The target was the type II toxin-antitoxin system MqsA family antitoxin, with the sequence: MAHNYGDCSFCGGEVKEQRVELEYRYKGQLYLFENVPVGVCQQCGEKFLTAEVAKIIEHMVKTKQKWDKTITVPVAVFHKSAIV

The starting antibody Fv, numbered sequentially along each chain, was: VH: QVQLVESGGGVVRPGRSLRLSCAASGFTFSSYVMNWVRQAPGKGLEWVAYITRGGGKSYYRDSVKGRFTISRDDSKNTLYLQMNSLRTEDTAVYYCARNSEIYILGFALLVGLDVWGLGTTVTVSS VL: DIVMTQSPLSLSVTPGEPASISCRSSQSLDYIGGYAYLDWYLQKPGHSPQLLIYLGSLRASGVPDRFSGSGSGTEYTLKISRVEAEDVGVYYCMQNYDRRYTFGQGTKLEIK

Computed backbone of the complex, before any changes:
Amino acid sequence: MAHNYGDCSFCGGEVKEQRVELEYRYKGQLYLFENVPVGVCQQCGEKFLTAEVAKIIEHMVKTKQKWDKTITVPVAVFHKSAIV
Amino acid sequence: QVQLVESGGGVVRPGRSLRLSCAASGFTFSSYVMNWVRQAPGKGLEWVAYITRGGGKSYYRDSVKGRFTISRDDSKNTLYLQMNSLRTEDTAVYYCARNSEIYILGFALLVGLDVWGLGTTVTVSS
Amino acid sequence: DIVMTQSPLSLSVTPGEPASISCRSSQSLDYIGGYAYLDWYLQKPGHSPQLLIYLGSLRASGVPDRFSGSGSGTEYTLKISRVEAEDVGVYYCMQNYDRRYTFGQGTKLEIK
Repeated sequence: MAHNYGDCSFCGGEVKEQRVELEYRYKGQLYLFENVPVGVCQQCGEKFLTAEVAKIIEHMVKTKQKWDKTITVPVAVFHKSAIV
Repeated sequence: QVQLVESGGGVVRPGRSLRLSCAASGFTFSSYVMNWVRQAPGKGLEWVAYITRGGGKSYYRDSVKGRFTISRDDSKNTLYLQMNSLRTEDTAVYYCARNSEIYILGFALLVGLDVWGLGTTVTVSS
Repeated sequence: DIVMTQSPLSLSVTPGEPASISCRSSQSLDYIGGYAYLDWYLQKPGHSPQLLIYLGSLRASGVPDRFSGSGSGTEYTLKISRVEAEDVGVYYCMQNYDRRYTFGQGTKLEIK
């Protein structure tokens, strides 16, 4: 899938698509998005998320009922009384 | 102190040219995207053009495209606006302004015009 | 180009009272995280414009917290919780969604 990134808004260089992993927190819940298309400027290295892709991500977290997969994340809690 | 100071305004007849300058100080000029914004007497703000870091690309409002050229000389910390084929509707105070930048989730965005000059007045009249 | 429409075009406010200015865009300016490609500026009489709010809701450096920005999609609002005499001037919204920025027409705020 190709997105029109145009020239880099910062330096005018060529922007090419890369696919990245994106962590997004919404209403206290952590979501992971794989294979997210982003623009990377070949001249200055800045990375760009288009408004279109941003809308898709937010729509998914607001409305998506079934996810492709889930992962288990260990959680450590600091307990001031437990250590002292 | 971060500062932008415009110069080069004046009174000219339609069809003539002017070159505006904007001297920057107090910040690393070469690291910023720069803009011109104008304001006709008694009217609102109107964006004119911006130029990328290093001057590689320039963007213009449609009404000035082909007539105005934004440029920069980073060795002199100076932004320019070359205005050719001037029309009476180009009469305005011209401001130079600096874009700020921010990162959201590691992604770059150009954001607000956080530093403005004092303006220089261009009057185009017959 | 993206058209920015402000309302009201002028407004008189008693000192200490709240004020609200609306800005509508001809297309969505939404970004991620509730941010938007939308700035607010104040031009005090006889002065250059100054940035108040960027990304729809973030206050610029030195801007008092009585100023707040909100909104999404095509509808944006600047609120002043308690208007002070120094707040007099013309308020502009601006979009920077694309590479041809556009301003609203301005809202003149006066003290009654």

All structures and binding effects described here were inferred by computation rather than observed.

Engineered into the starting sequence, heavy A108R and light G34N were predicted to loosen binding. Heavy A108 had rested against target F10, E46 and F48, with a backbone hydrogen bond to target K47. Arginine gained a salt bridge to target E46 but lost that bond and the F48 contact, while heavy Y103 let go of E46, suggesting that the site was too cramped for it. Light N34 made no steady contact.

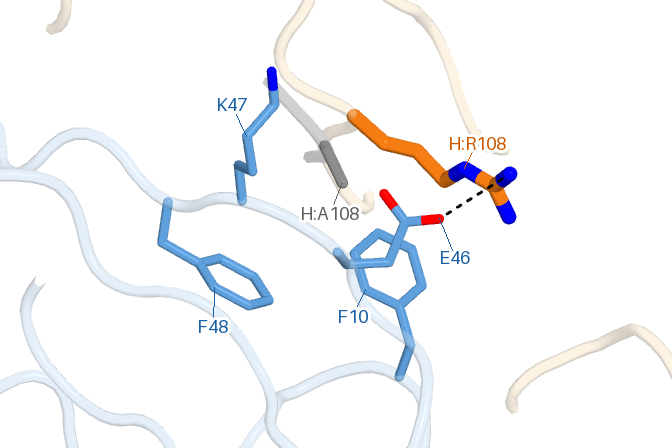
Heavy A108R with target F10, E46, K47 and F48, showing the old side chain in gray, the new in orange and the target's residues in blue. Dashes in these pictures mark polar contacts in a single prediction; the discussion ignores those that don't recur across predictions.

Put simply, heavy E101V with heavy F107M made the modelled antibody stick less tightly. Valine still touched target F10 and removed a negative charge near target E46, and methionine met the same target residues as phenylalanine: L22, V38, K47, F48 and L49. The contacts did not explain the decline, although a flexible chain may fill this largely hydrophobic patch less well than a ring.

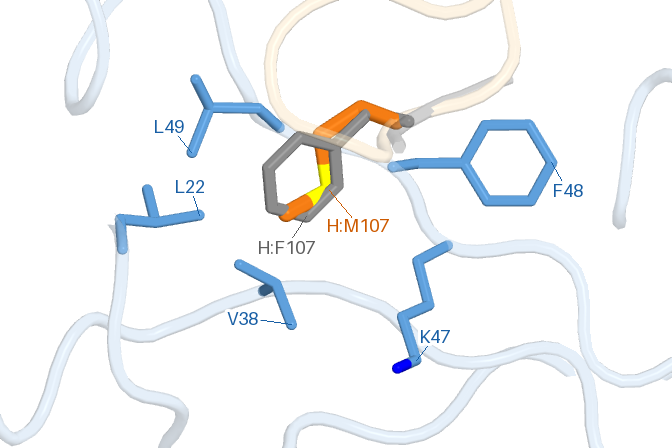
Heavy F107M with target L22, V38, K47, F48 and L49.

For light I32F and light R99H, the prediction was that binding deteriorated. Phenylalanine retained the contacts of isoleucine with target Y24, A54 and E58, but not those with L49 and I57. Histidine, shorter than arginine, lost the hydrogen bond to the backbone of target D7. A new bond from heavy Y59 to that aspartate apparently did not compensate.

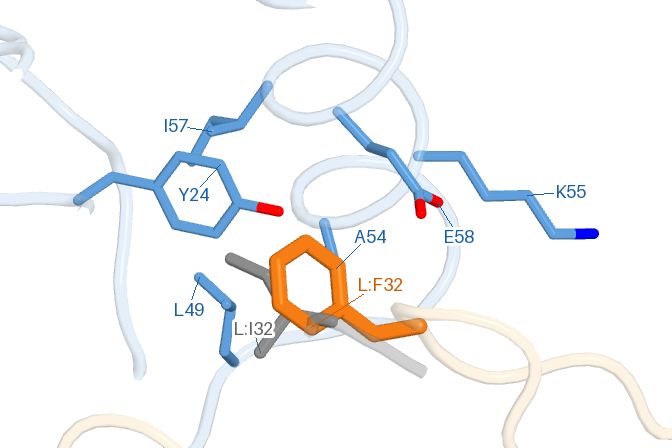
Light I32F with target Y24, L49, A54, K55, I57 and E58.

Introduced into the parent sequence, heavy R53M and heavy F107Q were predicted to loosen binding greatly, and the complex could not be modelled reliably. Heavy R53 had bonded to target F10 through its backbone, which methionine could in principle also do. A polar amide facing target L22, V38 and L49 therefore seemed the likelier liability, although the changes were not separated.

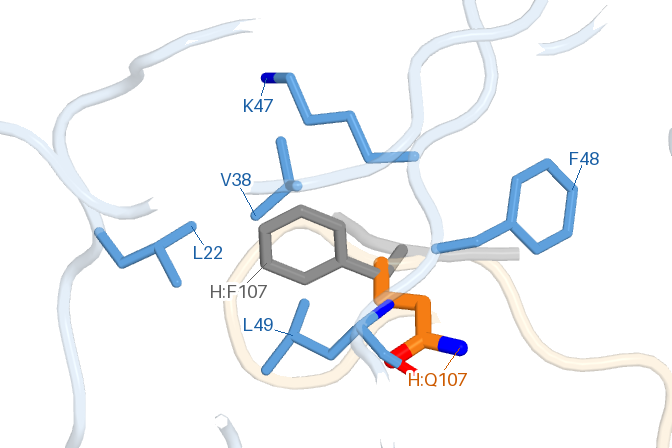
Heavy F107Q with target L22, V38, K47, F48 and L49.

In short, heavy L105P with light G33L was expected to make the antibody stick far less tightly. No dependable placement emerged. In the parent sequence, heavy L105 lay against target Y24 and the backbone of light G33 bonded to target E58. Proline may have distorted CDR-H3, or leucine may have suited the surroundings of the charged E58 poorly.

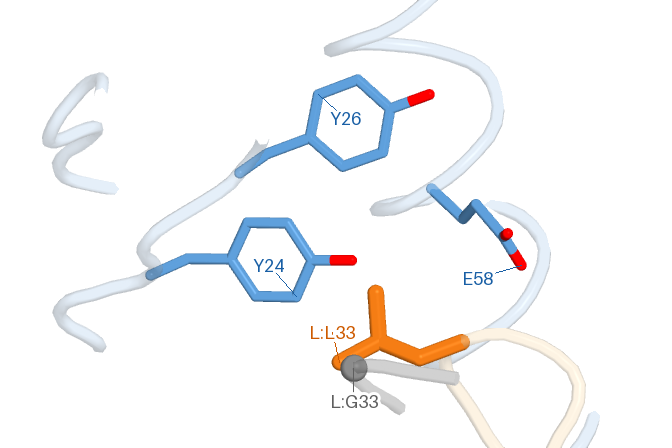
Light G33L with target Y24, Y26 and E58.

The result for heavy Y103F and heavy L110S was that predicted binding deteriorated sharply. Phenylalanine stayed against target E46 but lacked the hydroxyl that had bonded to it. Serine only grazed target S9 and F10, which leucine had covered, and light Y31 and I32 both lost contact with target L49. Polar and nonpolar contacts were thus lost together, and either loss could have mattered.

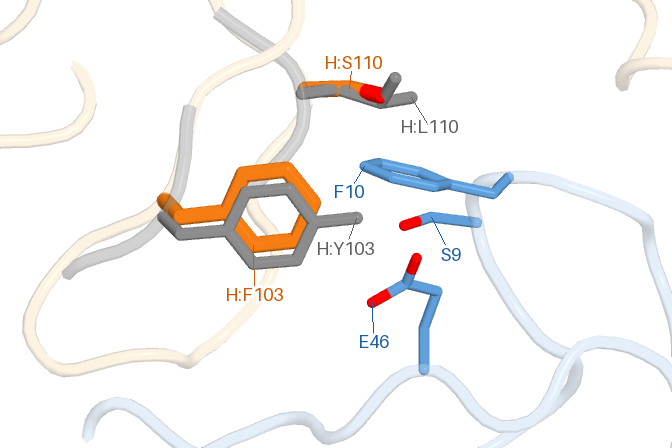
Heavy L110S and heavy Y103F with target S9, F10 and E46.

Built into the parent sequence, heavy F107V and light G34K loosened computed binding severely, leaving no trustworthy structure. Valine is hydrophobic, but was probably too short to span the target surface from L22 to L49 as phenylalanine had. Light G34 had only brushed target E58, yet a cost from placing lysine in that loop could not be excluded.

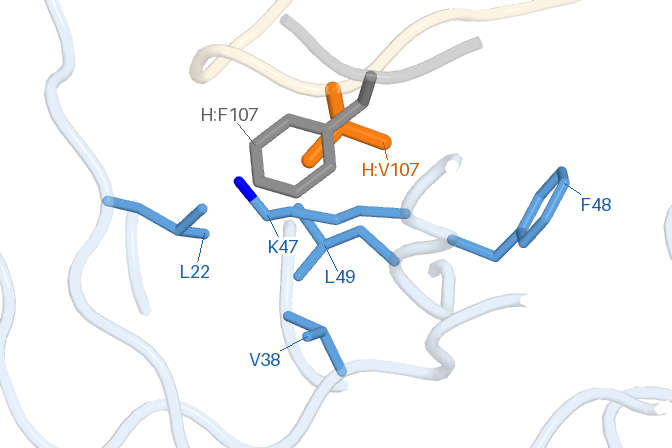
Heavy F107V with target L22, V38, K47, F48 and L49.

Put simply, heavy L110I with light I32L weakened the antibody's predicted hold. Heavy I110 still met target S9 and F10, whereas light L32 kept target Y24, A54 and E58 but no longer reached L49 or I57. Each change exchanged a side chain for its isomer, which suggested that shape mattered at one or both positions, beyond hydrophobicity alone.

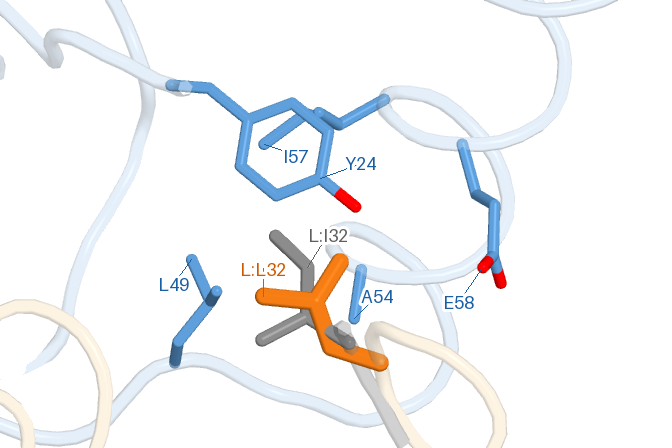
Light I32L with target Y24, L49, A54, I57 and E58.

When heavy R53P accompanied light I32L, predicted binding deteriorated greatly, and the binding arrangement was uncertain. Proline lacks an amide hydrogen and restricts the main chain, so it may have disturbed the backbone pairing between heavy R53 and target F10. Its effect could not be separated from that of the light-chain change.

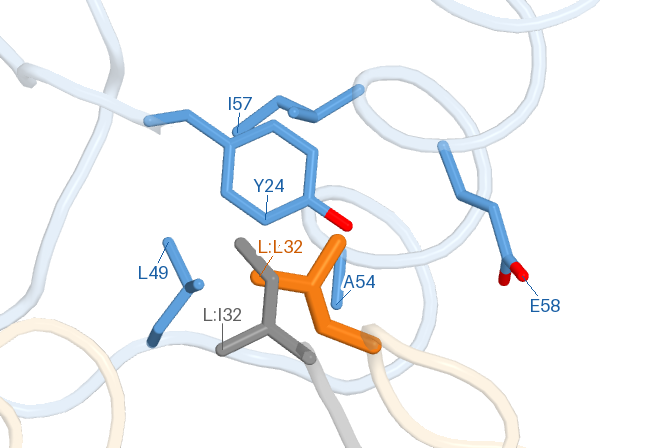
Light I32L with target Y24, L49, A54, I57 and E58.

Engineered into the parent sequence, heavy E101V and heavy F107Q were predicted to loosen binding drastically, with no credible model of the complex. The same valine had been less damaging alongside heavy F107M. This comparison favored methionine over glutamine at heavy position 107, presumably because the nonpolar target patch offered little in return for stripping water from an amide.

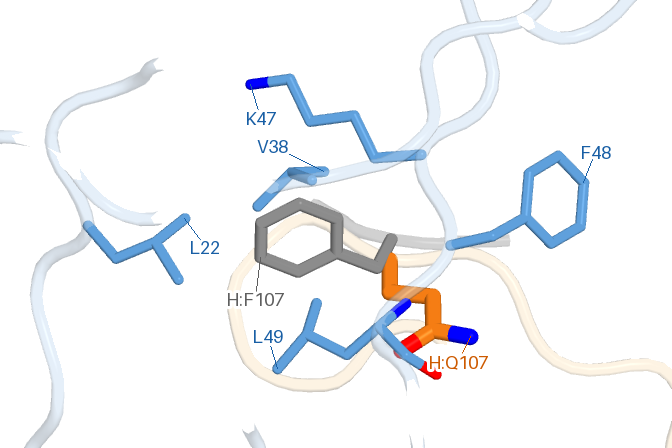
Heavy F107Q with target L22, V38, K47, F48 and L49.

In brief, heavy Y50L with heavy E101L made the modelled antibody stick less tightly. Heavy Y50 had hydrogen-bonded to the backbone of target S9, whereas the shorter leucine found no lasting contact. Heavy L101 remained against target F10 and removed the like charge near target E46. As with valine, any relief of repulsion was insufficient to yield a better variant.

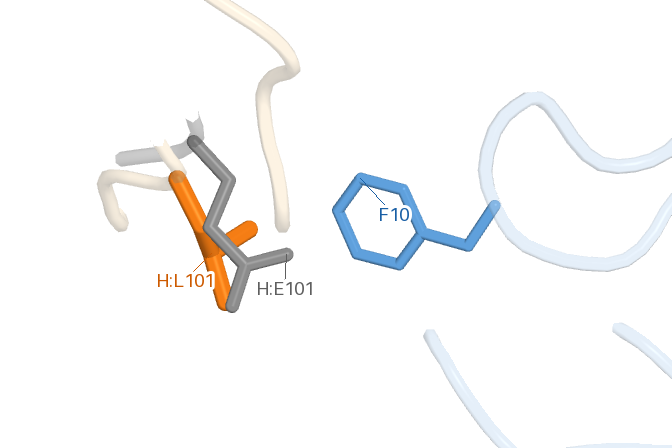
Heavy E101L with target F10.

For heavy G56R and light G33D, the prediction was that binding improved. Heavy G56 had scarcely reached target C11, but arginine lay along target C11, G12 and Q43 and hydrogen-bonded to Q43. Light D33 preserved the backbone bond to target E58 and added contact and a hydrogen bond with target Y24. Together these gains appeared to outweigh the aspartate's proximity to the like-charged E58 and the lost contact between light I32 and target L49. Both changes were carried forward into the new parent sequence.

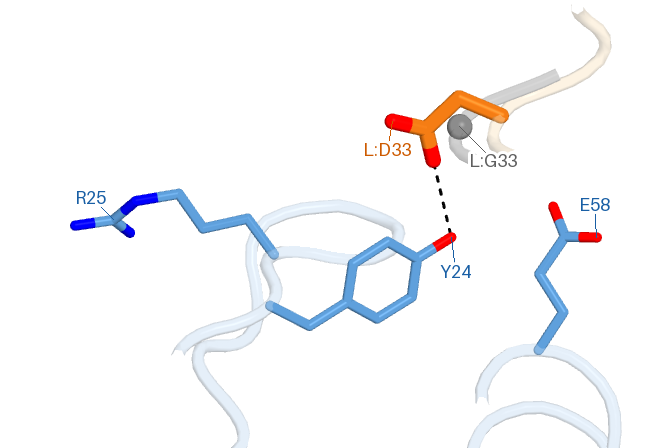
Light G33D with target Y24, R25 and E58.

Introduced into this parent sequence, light Y31A and light R99Y were predicted to loosen binding. Light Y31 had bonded to the backbone of target L49 and rested on L49, A51 and A54, whereas alanine merely skimmed A51. Light Y99 kept neither the arginine's bond to the backbone of target D7 nor its contact with S9. Gains elsewhere, including a salt bridge from light D30 to target K55, seemingly could not replace these anchors.

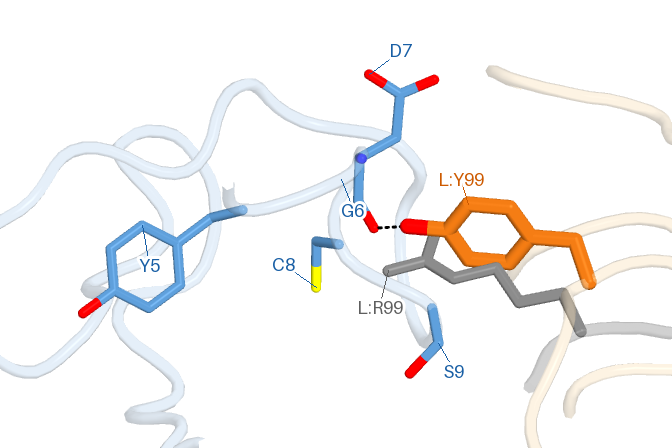
Light R99Y with target Y5, G6, D7, C8 and S9.

Put simply, heavy L109I with light I32L was expected to make the antibody stick less tightly. Heavy position 109 remained at the fringe of target F10, and light position 32 met target Y24, A54 and E58 with either side chain. Elsewhere, heavy R53 gained a salt bridge to target E46, but heavy E101 again approached that acid and heavy A108 lost target F48. These mixed shifts offered no clear explanation.

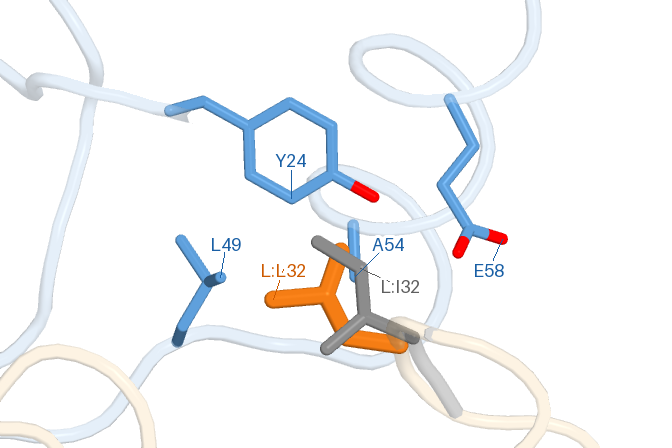
Light I32L with target Y24, L49, A54 and E58.

The result for heavy V33D and heavy L110D was that computed binding deteriorated steeply, and the antibody could not be placed with confidence. Both original side chains had pressed against target F10, with heavy L110 also touching S9. Carboxylates are costly to bury without a partner and were probably ill suited to surrounding an aromatic ring.

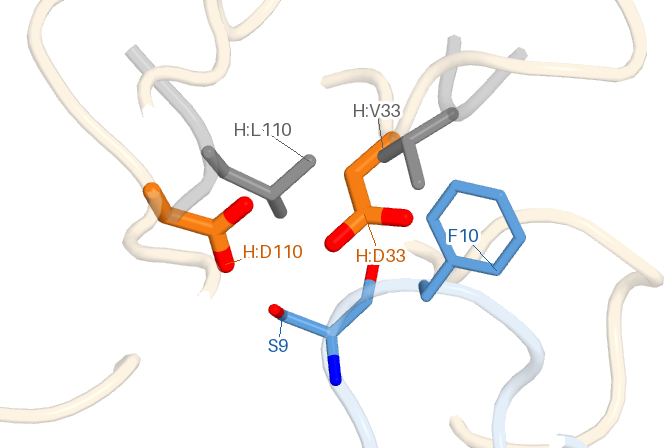
Heavy L110D and heavy V33D with target S9 and F10.

Built into the parent sequence, heavy K57E and heavy F107Y loosened predicted binding. Glutamate still touched target D7 and G12, but turned the lysine's salt bridge with D7 into a pairing of like charges. Tyrosine retained the contacts of phenylalanine. The charge reversal was the more visible explanation, although a hydroxyl in the hydrophobic patch may also have carried a cost.

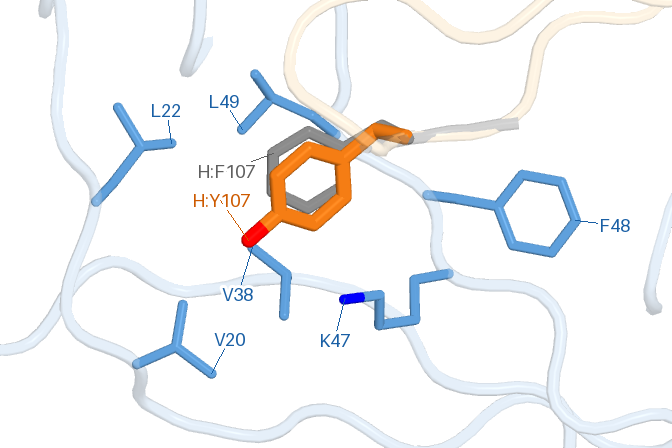
Heavy F107Y with target V20, L22, V38, K47, F48 and L49.

In short, heavy Y50W with heavy L105Y made the modelled antibody stick more tightly. Heavy Y50 made only glancing contact with target S9 in this parent sequence, and the larger tryptophan settled against it. Heavy Y105 met target Y24 as leucine had, perhaps with better contact between aromatic rings. Light D33 and R99 gave up their packing against target Y24 and S9, respectively, but kept their hydrogen bonds. Both changes were retained, though neither could be credited alone.

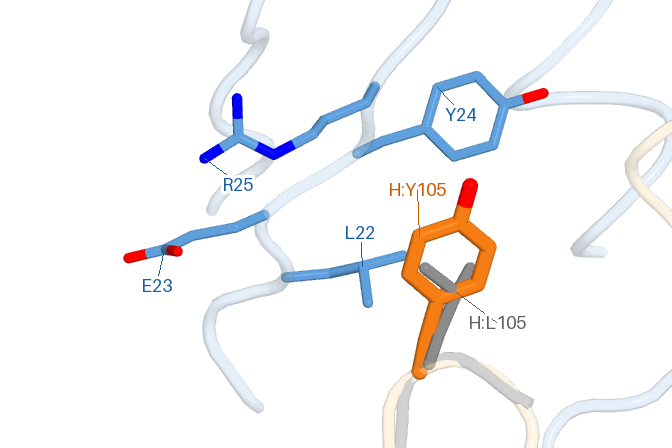
Heavy L105Y with target L22, E23, Y24 and R25.

The best design overall therefore combined heavy Y50W, G56R and L105Y with light G33D. It was predicted to bind far better than the starting antibody, with moderate confidence in the modelled interface. Its sequence was: VH: QVQLVESGGGVVRPGRSLRLSCAASGFTFSSYVMNWVRQAPGKGLEWVAWITRGGRKSYYRDSVKGRFTISRDDSKNTLYLQMNSLRTEDTAVYYCARNSEIYIYGFALLVGLDVWGLGTTVTVSS VL: DIVMTQSPLSLSVTPGEPASISCRSSQSLDYIDGYAYLDWYLQKPGHSPQLLIYLGSLRASGVPDRFSGSGSGTEYTLKISRVEAEDVGVYYCMQNYDRRYTFGQGTKLEIK

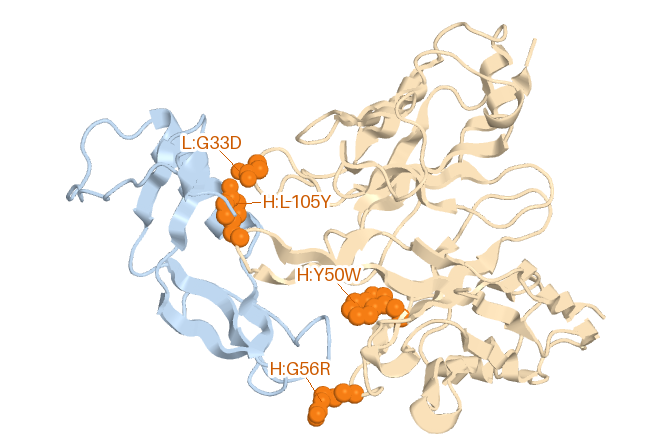
The final complex, with the target in pale blue, the antibody in pale orange and the side chains that differ from the start as orange spheres.

Taken together, the predictions favored a binder that covered two nonpolar regions of the target, although paired changes left most individual preferences as inferences. The patch around target L22, V38, F48 and L49 was best served by phenylalanine at heavy 107, beside a small heavy A108 whose backbone paired with target K47. Target F10 favored the aliphatic heavy V33 and L110, together with a backbone bond from heavy R53. Around these regions, the preferred designs kept heavy K57 and light R99 at target D7, heavy Y103 at target E46, and light Y31 and I32 along the target helix bearing A54.

Predicted gains came from extending this surface, with large aromatic residues at heavy 50 and 105, and with hydrogen-bonding side chains replacing glycine at heavy 56 and light 33 to reach target Q43 and Y24. The predictions disfavored polar or smaller replacements at the hydrophobic contacts, bulk at heavy 108, proline at heavy 53 or 105, and an acid facing target D7. Even conservative changes at heavy F107 or light I32 appeared only in variants with weaker predicted binding.